# Reading a minibinder interface on AP complex subunit sigma

The target is AP complex subunit sigma from flowering plants (Mesangiospermae): MIRAVIVMNTQGKPRLTKFYDYMPPEKQQELIRRVFGVLCSRAENVSNFVEADSVFGPDTRLVYKHYATLYFVFVFDSSENELAMLDLIQVLVETLDKCFKNVCELDIVFNYSKLHTILDEIIFGGQVLETSSAEVMKAVEEISRLETASNTITLVPKSISGWRS

The starting design is an 80-residue minibinder: MTEEEKREEIEQILNAYKNELLDIAVQFRYVVEDYLEAVAAGDDPGRALSNFTRQVLDLVKMVVVQTQRMEQRIEKVLAQ

The predicted pose of the binder on its target:
Amino acid sequence: MIRAVIVMNTQGKPRLTKFYDYMPPEKQQELIRRVFGVLCSRAENVSNFVEADSVFGPDTRLVYKHYATLYFVFVFDSSENELAMLDLIQVLVETLDKCFKNVCELDIVFNYSKLHTILDEIIFGGQVLETSSAEVMKAVEEISRLETASNTITLVPKSISGWRS
Amino acid sequence: MTEEEKREEIEQILNAYKNELLDIAVQFRYVVEDYLEAVAAGDDPGRALSNFTRQVLDLVKMVVVQTQRMEQRIEKVLAQ
Repeated sequence: MIRAVIVMNTQGKPRLTKFYDYMPPEKQQELIRRVFGVLCSRAENVSNFVEADSVFGPDTRLVYKHYATLYFVFVFDSSENELAMLDLIQVLVETLDKCFKNVCELDIVFNYSKLHTILDEIIFGGQVLETSSAEVMKAVEEISRLETASNTITLVPKSISGWRS
Repeated sequence: MTEEEKREEIEQILNAYKNELLDIAVQFRYVVEDYLEAVAAGDDPGRALSNFTRQVLDLVKMVVVQTQRMEQRIEKVLAQ
């Protein structure tokens, strides 16, 4: 299963964290710090695959992709294929680029709900749901339509000037 | 699908929703930390508060969306 997804900047600040098994918040902070320590010590020309057993427990690995100013990290156990996990990160990044047209850190910071929604269409309960960026985009657009049609939020205008539409 | 299988699947949906709410709570802490850092750095107070408000409202939208999705997933299980 996929154990965690972490999106952080090049200074190690988390922008999204998802743990598919319960993880106490204080332990989450320690894991994020240790993940950043591993990532920032690696040269650009080394493998994107890392053994994570010392950080996340036995039989865990992580893959990452550095895109723009962000690290995208998937943590998974031995039941998952490493190359398939790297491809899944690519699906996430491609979907984000379609939503934000050259996604940057600020797009994520101010649109956490969109990133989270995209991730939920790809992974549910640590299991891969969808591997096609086009299908993920269709699902995300339907959810966005439901948000707009809903009389849900009195604190947010329907026309949000911060959205990149 | 048996009644026991439906109950088990609904429990999984509810547990995922509870973990979702925890993730949102953790994200709220990151939003507060960003605001406090901006204030400490001497950033414009109006801009710092505006950015904080935008991020909080985004999290509120996430709670609503995730609740609706959880309800839809349960409805699909019960219809089987």

The binder lays two helices across the site. Helix 1 follows the target from Lys13 to Tyr22 and also reaches His116 and Phe124. Helix 2 covers the target from Phe110 to Phe124, plus residues near its C-terminus.

All structures and outcomes here are computed, not measured, and real binding may differ. Each mutant is compared with the parent sequence, meaning the best design up to that point.

## 1. What do D23K and Q27Y do together?

Prediction: The double mutant ranks far worse and is dropped. In the parent sequence, Asp23 on helix 1 rests against target Lys18, while Gln27 hydrogen-bonds to the backbone of target Arg15 and touches Tyr112. The mutant cannot be placed reliably on the target. Charge repulsion from the lysine or crowding by the tyrosine could be responsible, but neither is tested alone.

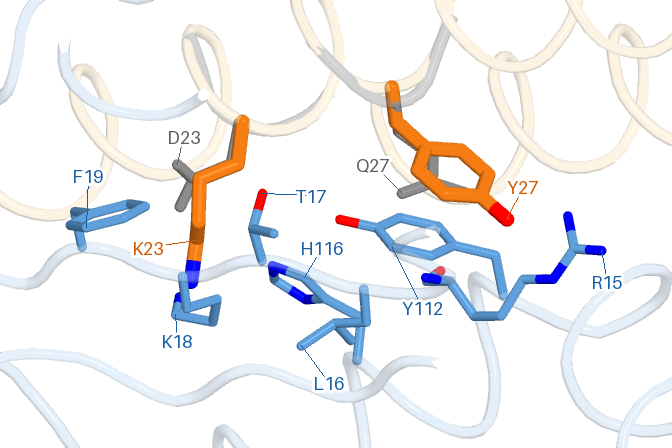
D23K and Q27Y are overlaid on the parent's pose near target Arg15, Lys18 and Tyr112, with old side chains gray, new ones orange and target residues blue. Dashes in these pictures mark polar contacts in a single prediction; the description keeps to bonds found in a majority of the models.

## 2. How does V26M fare?

Prediction: V26M is a better predicted binder and becomes the parent sequence. Val26 on helix 1 only grazes target Thr17 and Gln28, whereas the longer methionine settles against Pro25. Binder Asn19 and Asp23 also gain hydrogen bonds to the target backbone at Tyr20 and Phe19, respectively, suggesting that the extra reach helps seat the helix.

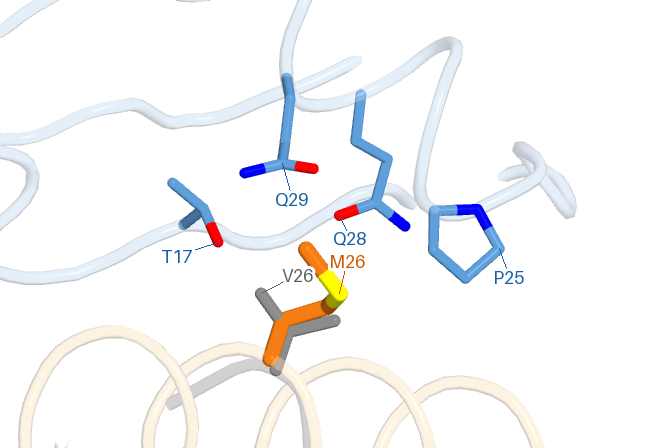
V26M is shown with target Thr17, Pro25, Gln28 and Gln29.

## 3. What happens with M62F?

Prediction: M62F ranks about the same, so methionine stays. Either side chain on helix 2 lies against target Tyr112, Ser113 and His116. Binder Arg69 gains contact with target Ile143, but other contacts disappear, including that of binder Gln66 with target His116. The ring seems to offer no net advantage.

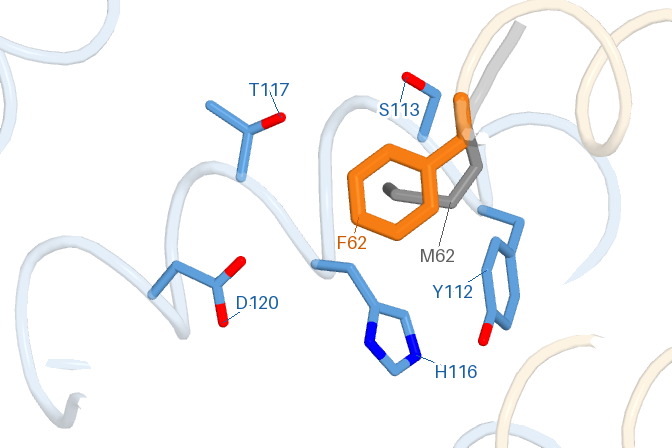
M62F is shown with target Tyr112, Ser113 and His116.

## 4. What is the effect of Y30E with R73M?

Prediction: This pair is expected to reduce affinity sharply and is discarded. In the parent sequence, Tyr30 on helix 1 covers target Pro14 and Thr17, and Arg73 on helix 2 leans on target Phe124. No dependable binding arrangement emerges for the mutant. Trading an aromatic surface for a charge may be costly, although R73M could also contribute.

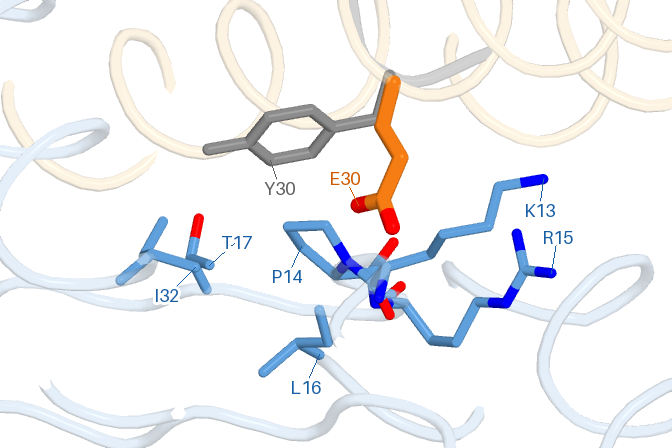
Y30E is overlaid on the parent's pose near target Pro14, Arg15 and Thr17.

## 5. Does R54S change the ranking?

Prediction: R54S ranks level with the parent sequence and is not kept. Arg54 on helix 2 lies against target Phe110, while the short serine finds no lasting partner. Binder Val60 meanwhile picks up target Leu155, so the arginine contact may be either dispensable or compensated.

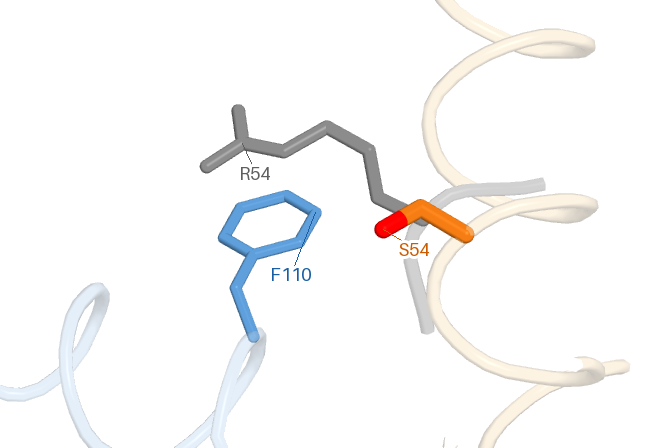
R54S is shown beside target Phe110.

## 6. Where does Q12F rank?

Prediction: Q12F ranks far better and is carried forward. Gln12 on helix 1 has no consistent target contact, but phenylalanine lies against target Phe124 and Gly125. Burying this nonpolar patch probably explains the gain. Elsewhere, target Lys18 switches its salt bridge from binder Glu20 to Asp23, and binder Val65 meets target Glu147.

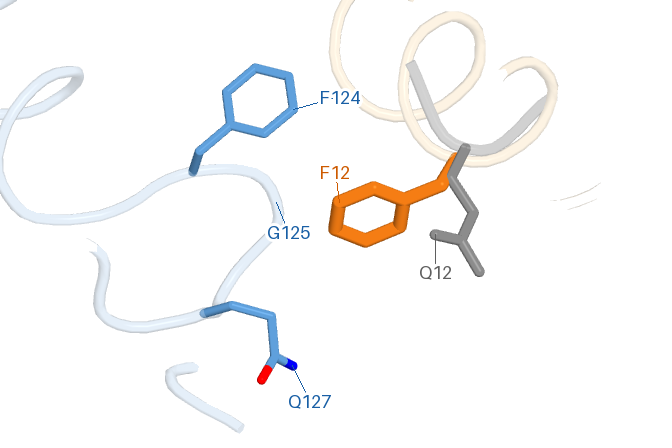
Q12F is shown with target Phe124, Gly125 and Gln127.

## 7. What does N19L do?

Prediction: N19L leaves expected affinity essentially unchanged, and asparagine stays. Asn19 on helix 1 hydrogen-bonds to the backbone of target Tyr20. A leucine side chain cannot make that bond and instead nestles against target Tyr20, Asp21 and Tyr22, apparently an even trade.

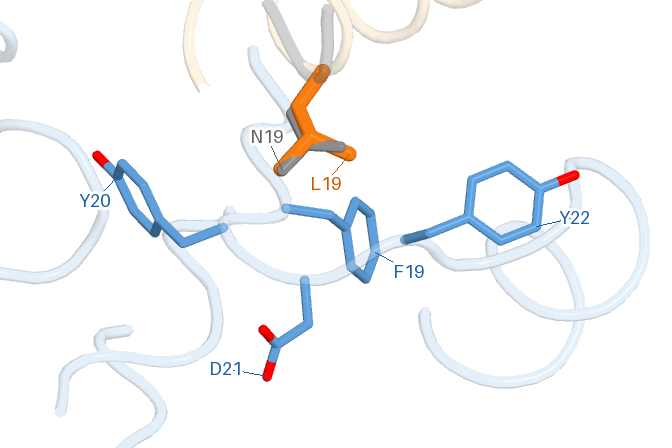
N19L is shown with target Phe19, Tyr20, Asp21 and Tyr22.

## 8. How does R29L compare?

Prediction: R29L is a comparable predicted binder and is not adopted. Arg29 on helix 1 hydrogen-bonds to target Gln29, while leucine makes no persistent contact. That bond seems to be worth little, as is common when water can satisfy the same polar groups.

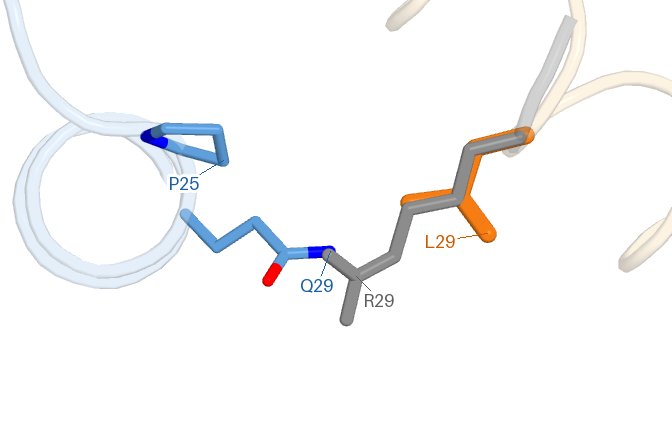
R29L is shown near target Pro25 and Gln29.

## 9. What follows from E37Q?

Prediction: E37Q ranks worse, so glutamate remains. The salt bridge from Glu37 on helix 1 to target Lys13 becomes a hydrogen bond, while binder Lys61 gains a salt bridge to target Glu147. Glutamine keeps the shape of glutamate without its charge, and may repay the cost of holding a polar group at the interface less well.

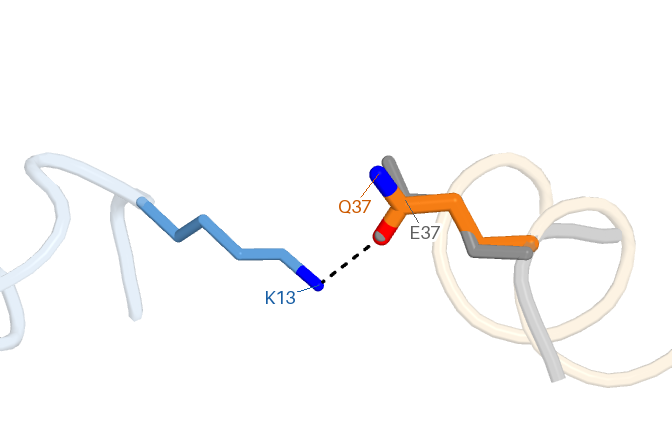
E37Q is shown beside target Lys13.

## 10. How do R29H and Q66H fare together?

Prediction: The combination is a poorer predicted binder and is set aside. Binder His29 preserves the hydrogen bond to target Gln29. On helix 2, Gln66 rests against target His116, whereas His66 merely brushes Asp120. Since position 29 tolerates leucine, Q66H is the likelier cause, though it is not isolated here.

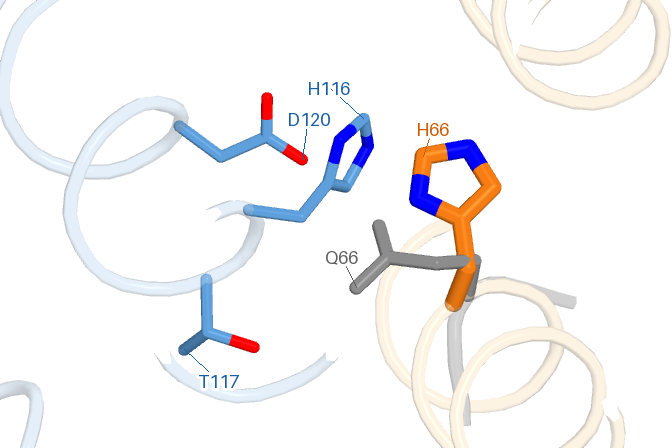
Q66H is shown with target His116, Thr117 and Asp120.

## 11. What happens with I13W?

Prediction: I13W is expected to reduce affinity, and isoleucine stays. Ile13 on helix 1 scarcely reaches target Phe124, while tryptophan makes fuller contact with it. The contacts do not explain the decline, a reminder that added packing need not improve a design.

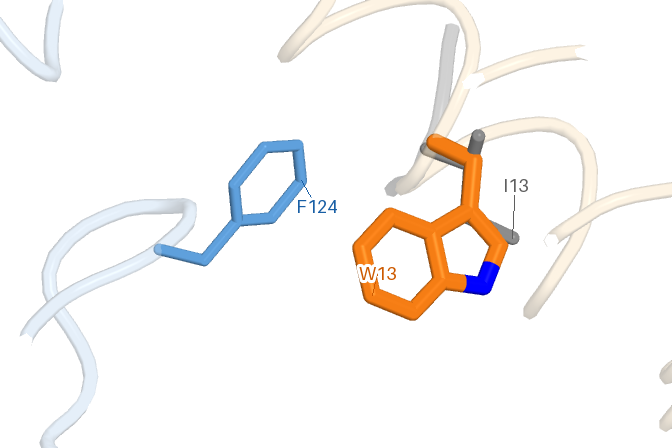
I13W is shown beside target Phe124.

## 12. What do E20S and I24G do together?

Prediction: This mutant ranks better, and both substitutions enter the parent sequence. Glu20 on helix 1 hydrogen-bonds to target His116 but sits near the similarly charged target Asp120. Ser20 only skims target Lys18 and His116. Binder Ile24 has no stable contact, and Gly24 just grazes target Tyr112.

Relief of charge repulsion may help, or smaller residues may let the binder settle differently, but neither substitution can be credited alone. Contacts on helix 2 also shift: Gln66 gains a hydrogen bond to target His116, while Asp58 loses one to target Ser113 and Arg69 loses a salt bridge to target Asp120.

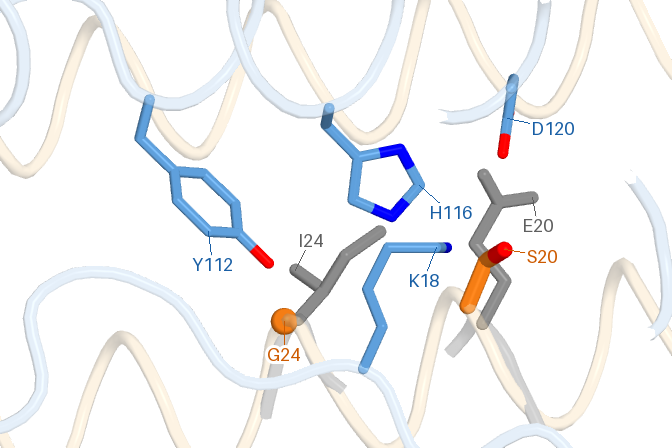
E20S and I24G are shown with target Lys18, Tyr112, His116 and Asp120.

## 13. Where does E37L rank?

Prediction: E37L ranks alongside the parent sequence and is not retained. Leucine gives up the salt bridge to target Lys13 and hardly contacts that residue. Charge at binder position 37 therefore seems inessential here, so its loss is an incomplete explanation for E37Q. The replacement side chain or the changed parent sequence may matter.

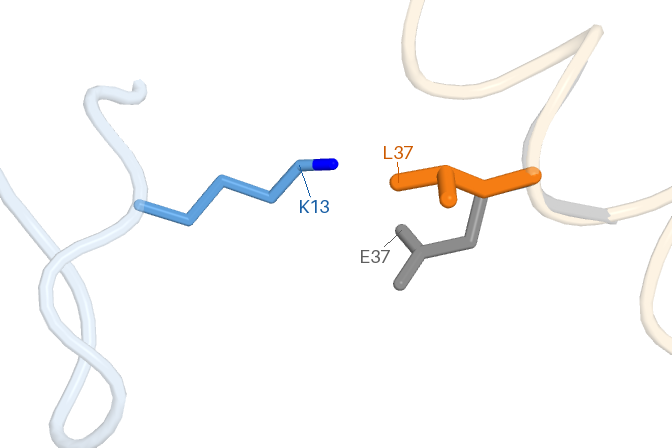
E37L is shown beside target Lys13.

## 14. What is the effect of M62Q?

Prediction: Modelled affinity holds steady with M62Q, and the parent sequence stands. Glutamine keeps the contacts with target Tyr112, Ser113 and His116, though the backbone hydrogen bond from binder position 62 to Ser113 is absent. Binder Arg73 gains a hydrogen bond to the backbone of target Asp120. A polar side chain of similar length appears adequate.

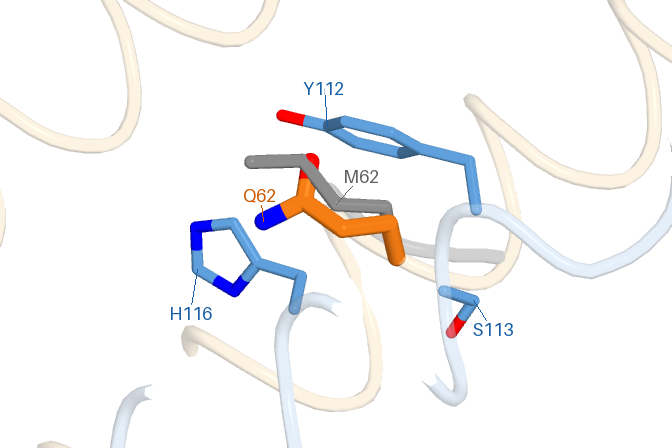
M62Q is shown with target Tyr112, Ser113 and His116.

## 15. How does R29Q with M62F compare?

Prediction: The pair ranks about the same, and neither substitution is kept. Binder position 29 only brushes the target before and after, and Phe62 meets the same target residues as methionine. Binder Gln66 and Arg69 lose packing against target His116 and Ile143, respectively. The result agrees with the earlier tolerance at positions 29 and 62.

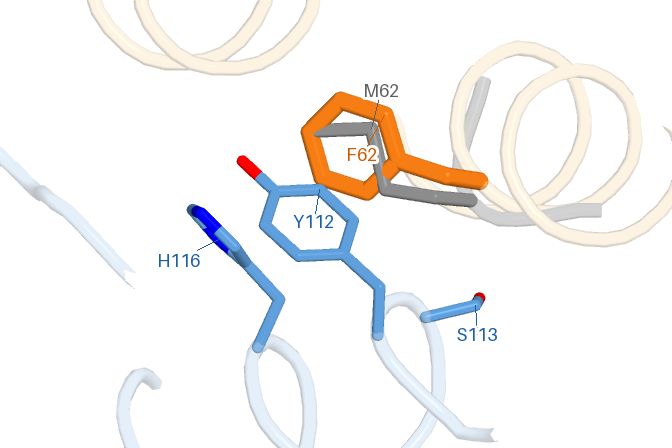
M62F is shown against target Tyr112, Ser113 and His116.

## 16. What does R69K do?

Prediction: R69K is a similar predicted binder, so arginine stays. Lysine on helix 2 maintains the salt bridge to target Glu121 but loses the contact with Ile143, while binder Val64 gains one with target Ile153. Keeping the positive charge may be enough.

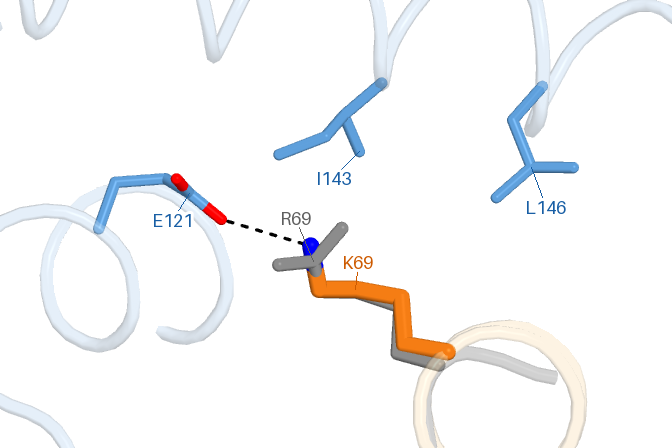
R69K is shown with target Glu121, Ile143 and Leu146.

## 17. How does R54S fare in the current parent sequence?

Prediction: R54S again makes no clear difference to the ranking and is left out. This time serine, like arginine, touches target Phe110. Similar outcomes in two backgrounds suggest that binder position 54 does not need a long, charged side chain.

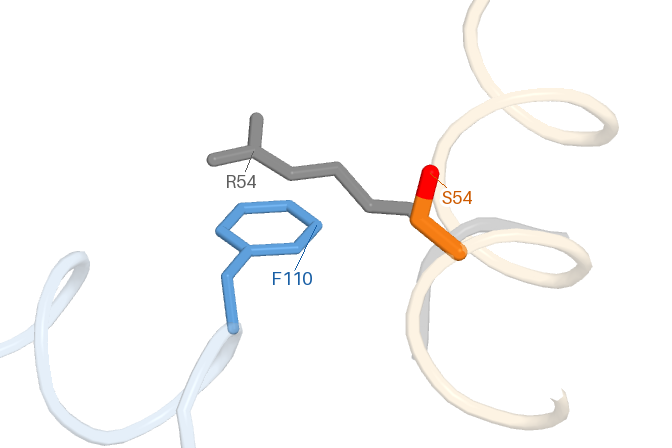
R54S is shown with target Phe110.

## 18. What happens with D58N?

Prediction: D58N ranks on a par with the parent sequence, which is retained. Both aspartate and asparagine on helix 2 touch target Asn111 and hydrogen-bond to the backbone of Tyr112 and Ser113. Each offers an oxygen to backbone NH groups, so geometry probably counts for more than charge.

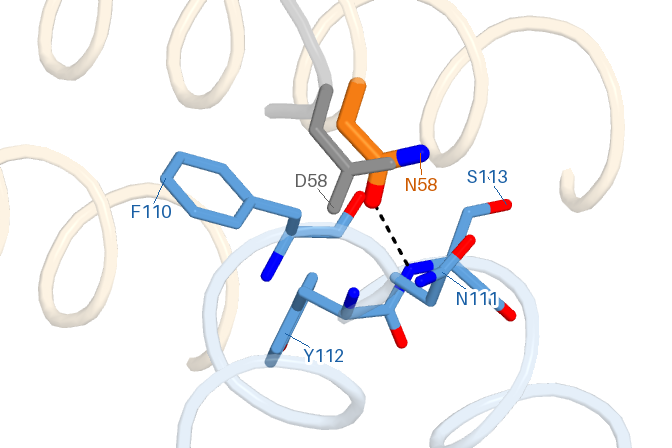
D58N is shown with target Phe110, Asn111, Tyr112 and Ser113.

## What this target wants from a binder

The best design carries Q12F, E20S, I24G and V26M, and ranks far better than the start, with a confidently predicted interface.

Its sequence is: MTEEEKREEIEFILNAYKNSLLDGAMQFRYVVEDYLEAVAAGDDPGRALSNFTRQVLDLVKMVVVQTQRMEQRIEKVLAQ

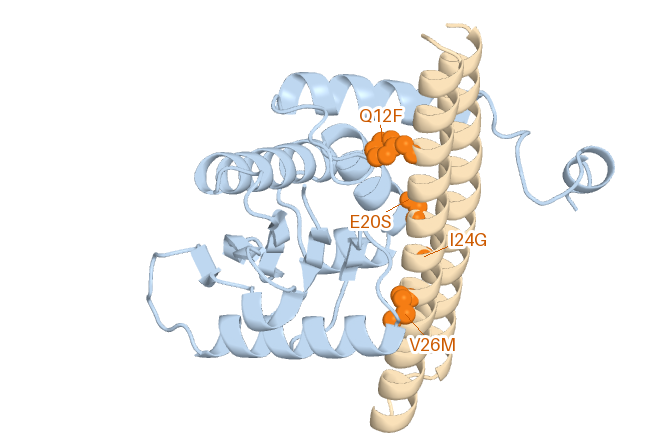
The whole final complex is shown with the target pale blue, the binder pale orange and side chains that differ from the start as orange spheres.

On helix 1, the predictions favor nonpolar side chains that reach the target: an aromatic ring at position 12 for target Phe124 and Gly125, and methionine at 26 for target Pro25. They also favor small, neutral residues at 20 and 24, tested only together. Binder Asp23 and Gln27 hydrogen-bond to the target backbone and Tyr30 covers target Pro14. All look worth preserving, although the evidence comes from double mutants.

On helix 2, the favored designs have a hydrogen-bond acceptor at 58 for the target backbone, glutamine at 66 for target His116 and Asp120, and a positive charge at 69 for target Glu121. Binder position 62 accepts methionine, phenylalanine or glutamine, and positions 19, 29 and 54 also allow some variety.

The predictions argue against tryptophan at 13, glutamine at 37 and the R29H/Q66H pair, and most strongly against the D23K/Q27Y and Y30E/R73M pairs. Placing like charges beside target Lys18 or Asp120 is probably also best avoided.